Q: The target is a bacterial DnaD domain-containing protein: MFFSVEFICSVGIPLSEIAITELGEFCNTFGSELIIEAVNRAIDENAPKWRYIRSILVSWEKKRVKTINDVAALDSQFEISK

The starting antibody Fv, with each chain numbered sequentially, is: VH: EVQLQQSGTVLARPGASVKMSCEASGYTLADHALHWLKKRPGQGLEWIGTINPEYSFISYNQRFKGKAKLTAVTSTSTAYMELSSLTNEDSAVYYCTRPADIPPYSVSFGYWGQGTTLTVSS VL: DIQMTQTTSSLSASLGDRVTISCRASQDISKYLTWYQQKPDGTVKLLIYYTSNLYSGVPSRFSGSGSGTDYSLTISNLEQEDVANYFCQQAYGLPLTFGGGTKLEIK

Predicted structure:
Amino acid sequence: MFFSVEFICSVGIPLSEIAITELGEFCNTFGSELIIEAVNRAIDENAPKWRYIRSILVSWEKKRVKTINDVAALDSQFEISK
Amino acid sequence: EVQLQQSGTVLARPGASVKMSCEASGYTLADHALHWLKKRPGQGLEWIGTINPEYSFISYNQRFKGKAKLTAVTSTSTAYMELSSLTNEDSAVYYCTRPADIPPYSVSFGYWGQGTTLTVSS
Amino acid sequence: DIQMTQTTSSLSASLGDRVTISCRASQDISKYLTWYQQKPDGTVKLLIYYTSNLYSGVPSRFSGSGSGTDYSLTISNLEQEDVANYFCQQAYGLPLTFGGGTKLEIK
Repeated sequence: MFFSVEFICSVGIPLSEIAITELGEFCNTFGSELIIEAVNRAIDENAPKWRYIRSILVSWEKKRVKTINDVAALDSQFEISK
Repeated sequence: EVQLQQSGTVLARPGASVKMSCEASGYTLADHALHWLKKRPGQGLEWIGTINPEYSFISYNQRFKGKAKLTAVTSTSTAYMELSSLTNEDSAVYYCTRPADIPPYSVSFGYWGQGTTLTVSS
Repeated sequence: DIQMTQTTSSLSASLGDRVTISCRASQDISKYLTWYQQKPDGTVKLLIYYTSNLYSGVPSRFSGSGSGTDYSLTISNLEQEDVANYFCQQAYGLPLTFGGGTKLEIK
């Protein structure tokens, strides 16, 4: 958790002071594995920006994601509902 | 004192693969992202990608996907870049770099290797 | 990709002069602009980050300014050791991109 701000910035995604504060709040909810997954998804969608990462984290918080397995379950449900 | 020591000059033929190294000292390699850059004469630097060994995170510039492969061996404090299917366009100086320890939080490179020169010729 | 342009490829000035090196981005980069110095021996030093913040150990005769798409590095009281290539980098988005550089010579 201590390295989430440093991780995101070190891989080339800038964080404003407001973004750092918001990330700190998300770190109360999510572990580093989930933060990294959100970053990977943003990069895969060609949207490596805090705003896009934040939208993923907000969605997961709303759906009460706790672990990476919860994300996998959500992905499976999305594929089924198509 | 943070140092990045890169491997020596490489001469290669078209179609070959090469693997160059970047040995870190003065800090723990796993704790920081490491970036790779390409410099061709008369052109600005190009960003190849980054690796964060602690989180097994790798991100590539789209232009280098399939060309470059980044790895790291934390037990020997050494990062590697492999370039495949070499052409004359791959002749360049390649740098490994590490972000400076600065606020605000964005990437500026504070530590640079000395560069590895790759020459691809028939 | 964000293009970074340094239209002046070389610049010649005298000891003690004040010079300004320009860097332009193809879109707004919100002051996420970094300046580097590369000496003739190939060593690279970080000079300025976030447009105007002086990196540790950099002489105060170096300064940076700008916003939006237009940024500048200013070197006051030029010294012989300032003979180098100066290039900018945007830190706003991926891929990270760099200016082509401005070579400074002293006459």

Where do they meet?

A: Around the target's helical F7, S10 and V11 and the loop from G12 to L15, with I36, I43, P48 and K49 alongside. All structures and outcomes here are computed, not measured. Binder residues carry the label heavy or light; the others are the target's.

Q: The first round pairs heavy S59W and heavy V107F. The serine grazes I43, and the valine rests on S10. Should I worry about binding?

A: Yes, it is predicted to worsen. No reliable complex emerges. Either larger ring might crowd the interface.

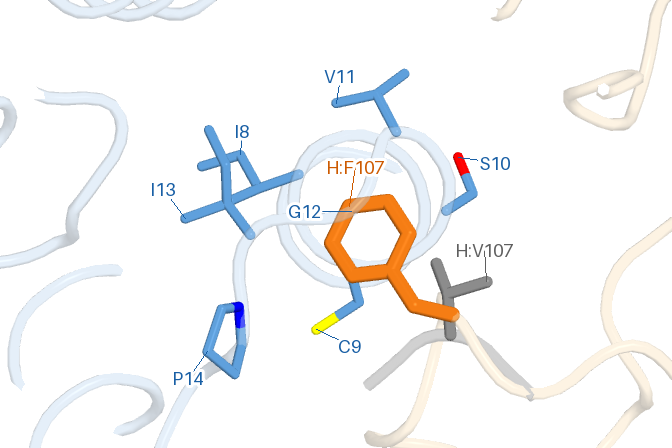
Heavy V107F is overlaid on the earlier pose near S10 and G12, with the old side chain gray, the new orange and target residues blue. These views use one predicted model apiece and draw its polar contacts as dashes; the description keeps to bonds found in a majority of the models.

Q: Heavy Y105, in CDR-H3, contacts V5, C9 and I20 and hydrogen-bonds to L15, backbone to backbone. Does heavy Y105L compromise recognition?

A: Yes, predicted recognition suffers, and the placement is uncertain. Leucine may cover that hydrophobic patch less well in this design.

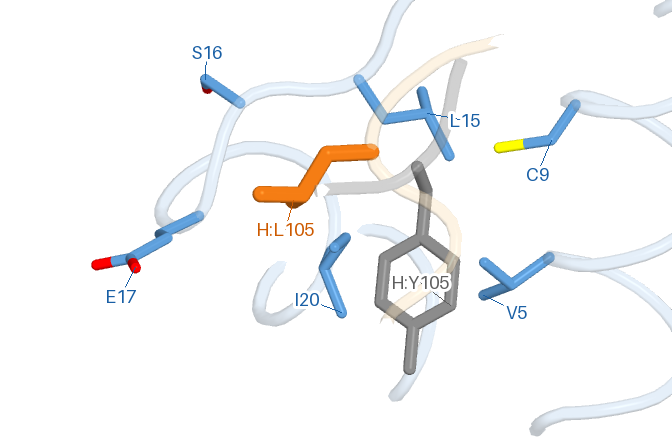
Heavy Y105L is shown with V5, C9, L15 and I20.

Q: Heavy Y105S, at that same position, comes with light L96R, where leucine brushes G12. Keep or toss?

A: Toss; modelled binding worsens, with no dependable pose. Lost hydrophobic surface or a newly buried charge could be responsible.

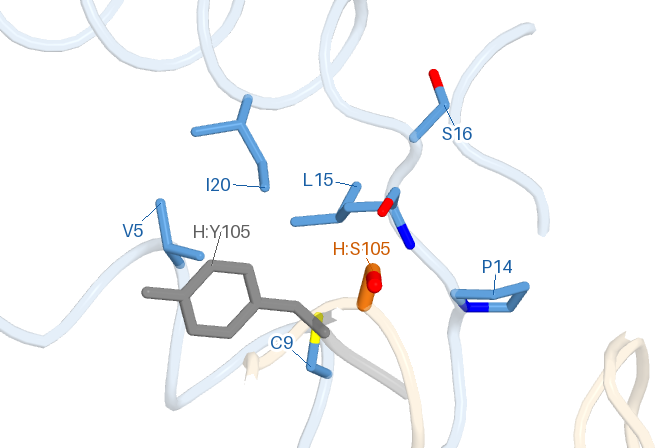
Heavy Y105S is overlaid on the earlier pose near V5, C9 and I20.

Q: Heavy D31 has no lasting target contact, and light A91 skims G12 and P14. Do heavy D31N and light A91G leave binding better or worse?

A: Better, as predicted, so the pair enters the running best. Neither position gains contacts, while heavy Y105 loses I20 and heavy V107 loses S10. The contacts don't explain the gain.

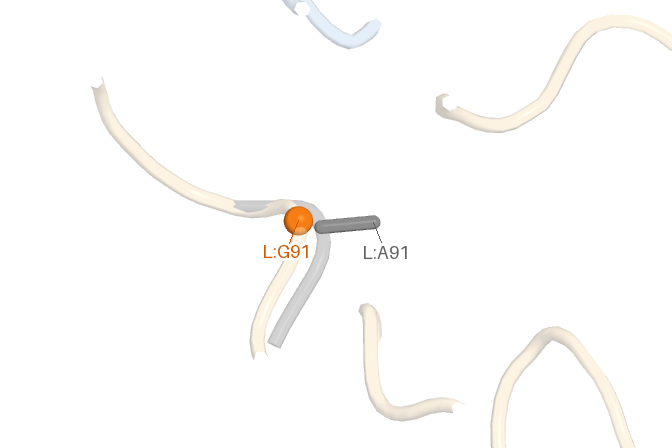
Light A91G is shown, with no target residue close enough to draw.

Q: Heavy P99 sits against S10, and light L94 against G12 and P48. Does heavy P99M with light L94F bind more tightly than the running best?

A: No; predicted binding is far weaker, and no convincing arrangement appears. Proline may brace CDR-H3, or phenylalanine may fit poorly where leucine sits.

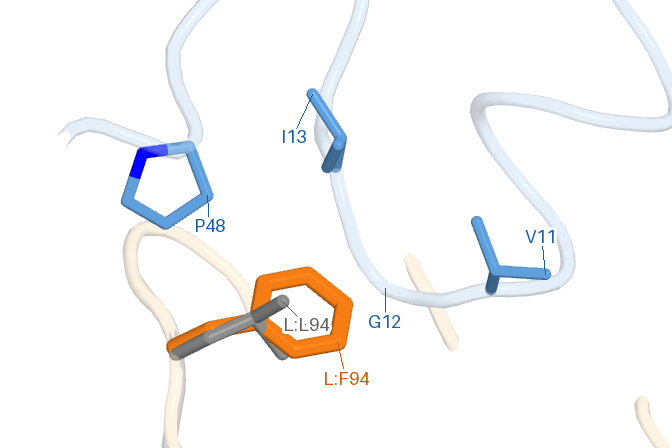
Light L94F is overlaid on the earlier pose near G12 and P48.

Q: Heavy H35 hydrogen-bonds to S10's backbone and touches V11. Light Y92 lies against K49, bonding to it through its own backbone. Do heavy H35P and light Y92E favour binding or disfavour it?

A: They are predicted to disfavour it heavily, leaving the pose unresolved. Glutamate might suit a lysine neighbour, but proline cannot supply histidine's hydrogen bond and may distort the strand.

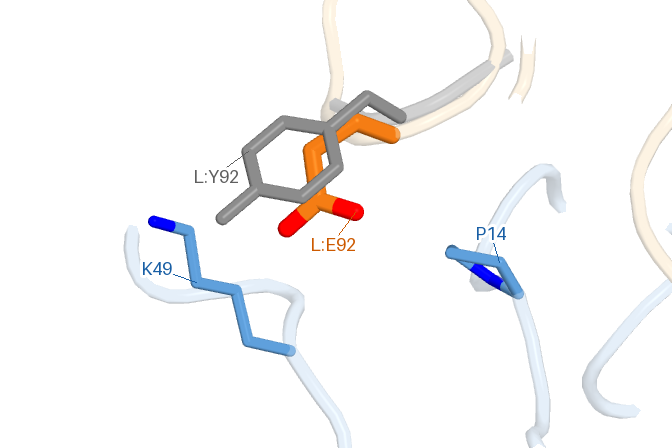
Light Y92E is shown with P14 and K49.

Q: Heavy Y105 now holds just its backbone bond to L15, and light L94 meets G12 and P48. Might heavy Y105L with light L94T wreck binding?

A: Yes, it is expected to worsen greatly, with no trustworthy docking. Shorter, polar threonine may lose leucine's contacts, though this round cannot separate the swaps.

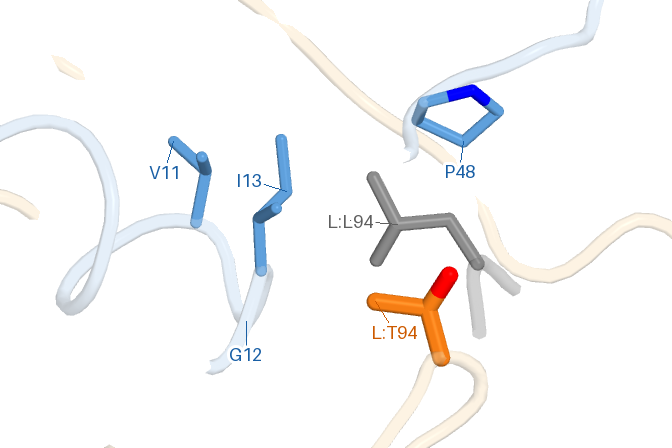
Light L94T is shown with G12 and P48.

Q: Next to heavy Y105 and its L15 bond, heavy S106 leans on P14. Do heavy Y105F and heavy S106G compromise recognition?

A: Yes, severely in the prediction, which finds no clear placement. Glycine might loosen the loop, or the tyrosine hydroxyl might matter.

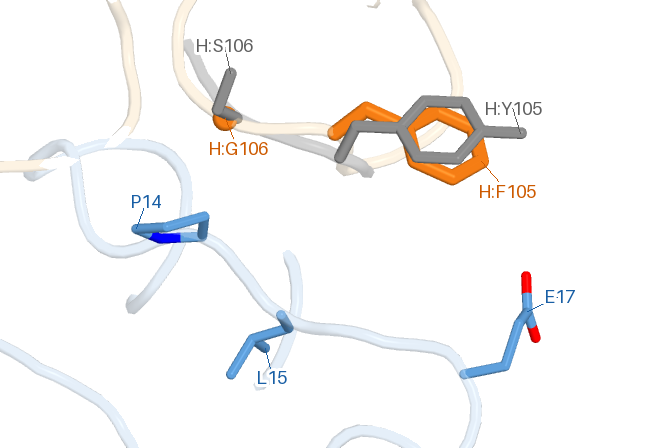
Heavy Y105F and heavy S106G are shown with P14, L15 and E17.

Q: Heavy Y55, in CDR-H2, covers F3, F7 and I36, while heavy Y105 bonds to L15. Heavy Y55M with heavy Y105L: keep or toss?

A: Either; predicted binding is about equal, and the running best stays. Methionine reaches the same three residues, and leucine preserves the backbone bond. Both seem adequate hydrophobic substitutes here, so the cost of heavy Y105L apparently depends on context.

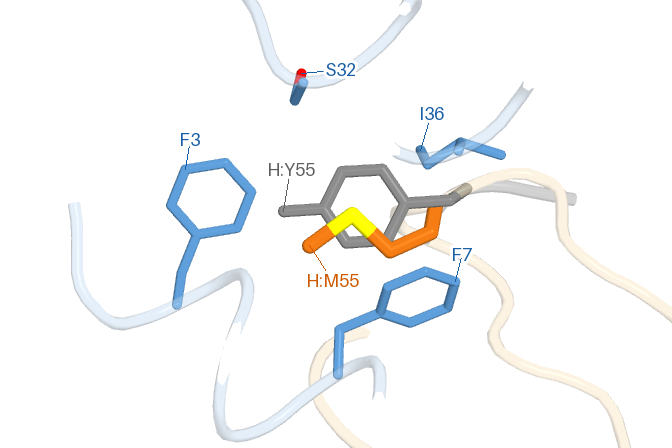
Heavy Y55M is shown with F3, F7 and I36.

Q: Heavy H32 only grazes E6, and heavy Y105 has its L15 bond. Is binding better or worse with heavy H32Y and heavy Y105F?

A: Far worse, by prediction, with no settled pose. Both pairs containing heavy Y105F fare badly, which casts suspicion on it without isolating it.

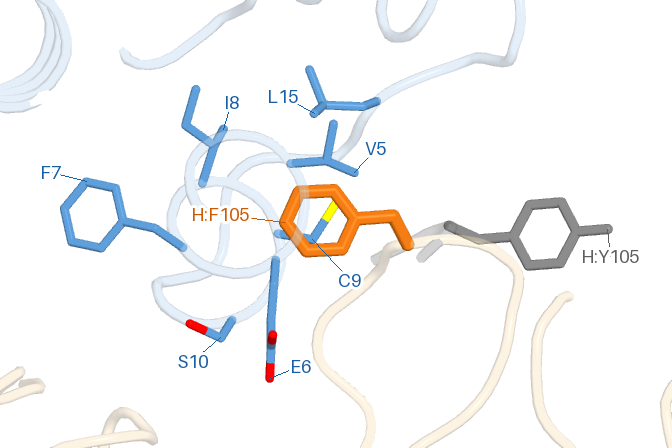
Heavy Y105F is overlaid on the earlier pose near V5, C9 and L15.

Q: Take light L94T alone, replacing the CDR-L3 leucine against G12 and P48. Does it bind more tightly?

A: No; modelled binding is far weaker, and the complex is ill defined. This swap suffices for a large loss. Given the earlier phenylalanine pair, the spot probably needs leucine's shape as well as its hydrophobicity.

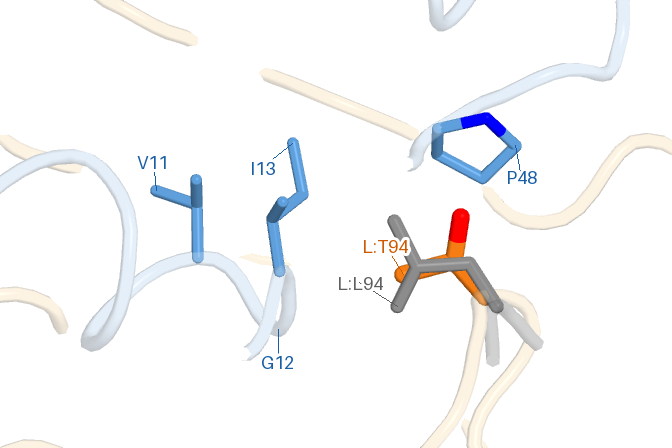
Light L94T is shown with V11, G12, I13 and P48.

Q: Neither heavy P53 nor light S30 touches the target consistently. Do heavy P53A and light S30D favour binding or disfavour it?

A: They favour it in the prediction and join the running best. Neither new residue makes a steady contact, so the reason is unclear; loop shape or charge might contribute.

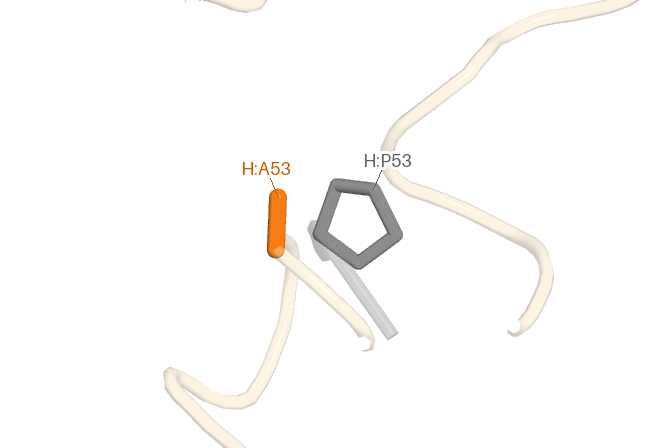
Heavy P53A is shown, with no target residue near enough to draw.

Q: Heavy N52, in CDR-H2, rests against F7. Should I worry about heavy N52Y?

A: No, it should enhance predicted binding, and it is carried forward. Tyrosine keeps F7, reaches E6 and hydrogen-bonds to it. A ring with a polar tip plausibly suits these adjacent aromatic and acidic residues.

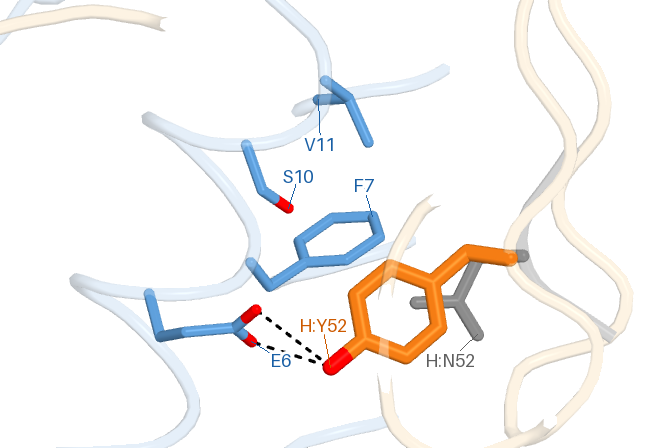
Heavy N52Y is shown with E6, F7, S10 and V11.

Q: Heavy P104 presses on V5 and C9, and light L96 brushes G12. Do heavy P104G and light L96I compromise recognition?

A: No, predicted recognition is about unchanged, so the running best stands. Glycine only skims V5, C9, L15 and I20, and isoleucine still brushes G12. The proline's close fit seems dispensable in this pair.

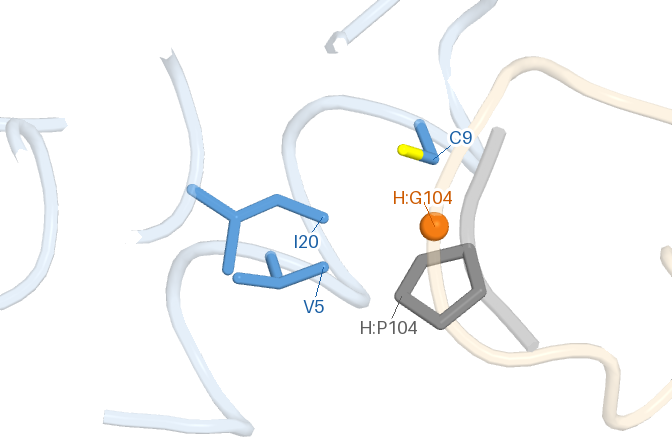
Heavy P104G is shown with V5, C9 and I20.

Q: Heavy Y52 bonds to E6 and touches F7, while heavy Y55 now covers F3 and I36. Heavy Y52E with heavy Y55H: keep or toss?

A: Toss; computed binding worsens. Histidine retains both neighbours, but glutamate keeps only F7. The lost hydrogen bond and repulsion from E6 are likely causes, although histidine may contribute.

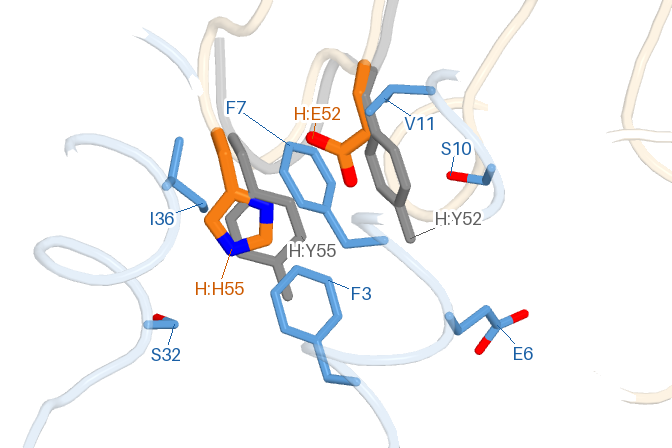
Heavy Y52E and heavy Y55H are shown with F3, E6, F7 and I36.

Q: Heavy F57 spans F7, V11, V39, N40 and I43, beside heavy Y55 on F3 and I36. Do heavy Y55V and heavy F57Y leave binding better or worse?

A: Worse, according to the prediction. Valine touches F3, F7 and I36, but the new tyrosine keeps only F7 and V11. Heavy Y52 gains F3, and heavy V107 loses the S10 contact it had regained. The added hydroxyl may suit this largely nonpolar patch poorly, though neither swap is isolated.

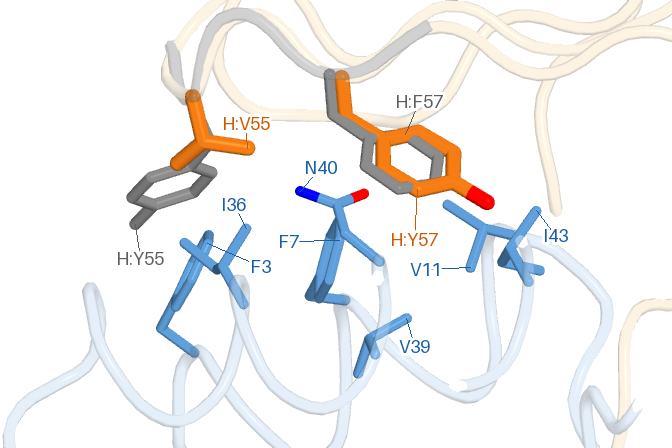
Heavy Y55V and heavy F57Y are shown with F7, V11, I36, V39 and I43.

Q: Which design is best overall?

A: The one with heavy D31N, N52Y and P53A plus light S30D and A91G. Its predicted binding is far better than the start's, with moderate confidence in the interface. Its sequence is: VH: EVQLQQSGTVLARPGASVKMSCEASGYTLANHALHWLKKRPGQGLEWIGTIYAEYSFISYNQRFKGKAKLTAVTSTSTAYMELSSLTNEDSAVYYCTRPADIPPYSVSFGYWGQGTTLTVSS VL: DIQMTQTTSSLSASLGDRVTISCRASQDIDKYLTWYQQKPDGTVKLLIYYTSNLYSGVPSRFSGSGSGTDYSLTISNLEQEDVANYFCQQGYGLPLTFGGGTKLEIK

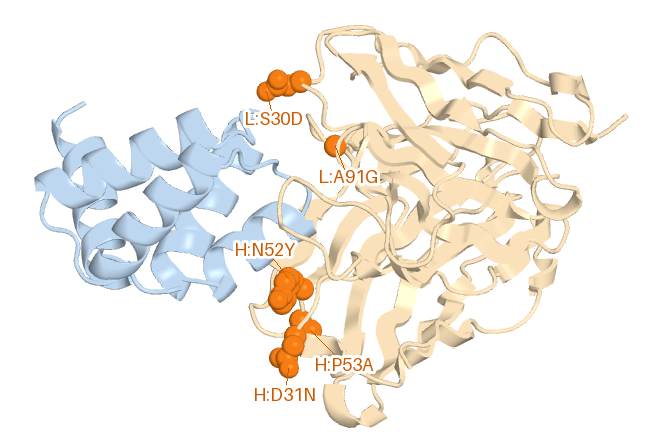
The final complex shows the target in pale blue, the binder in pale orange and the changed side chains as orange spheres.

Q: What does this target want from a binder?

A: The predictions favour tyrosine at heavy 52 for E6 and F7, a hydrophobic side chain at heavy 55 for F3 and I36, phenylalanine at heavy 57 across the V11 and I43 patch, and leucine at light 94 against G12 and P48. Hydrogen bonds tie heavy H35 to S10, light Y92 to K49, and the backbones of heavy Y105 and V107 to L15 and C9. Tyrosine is the safest choice at heavy 105.

They argue most directly against threonine at light 94. On evidence from paired swaps, they also discourage an acid facing E6, a hydroxyl at heavy 57, proline at heavy 35, and extra bulk around S10 and G12.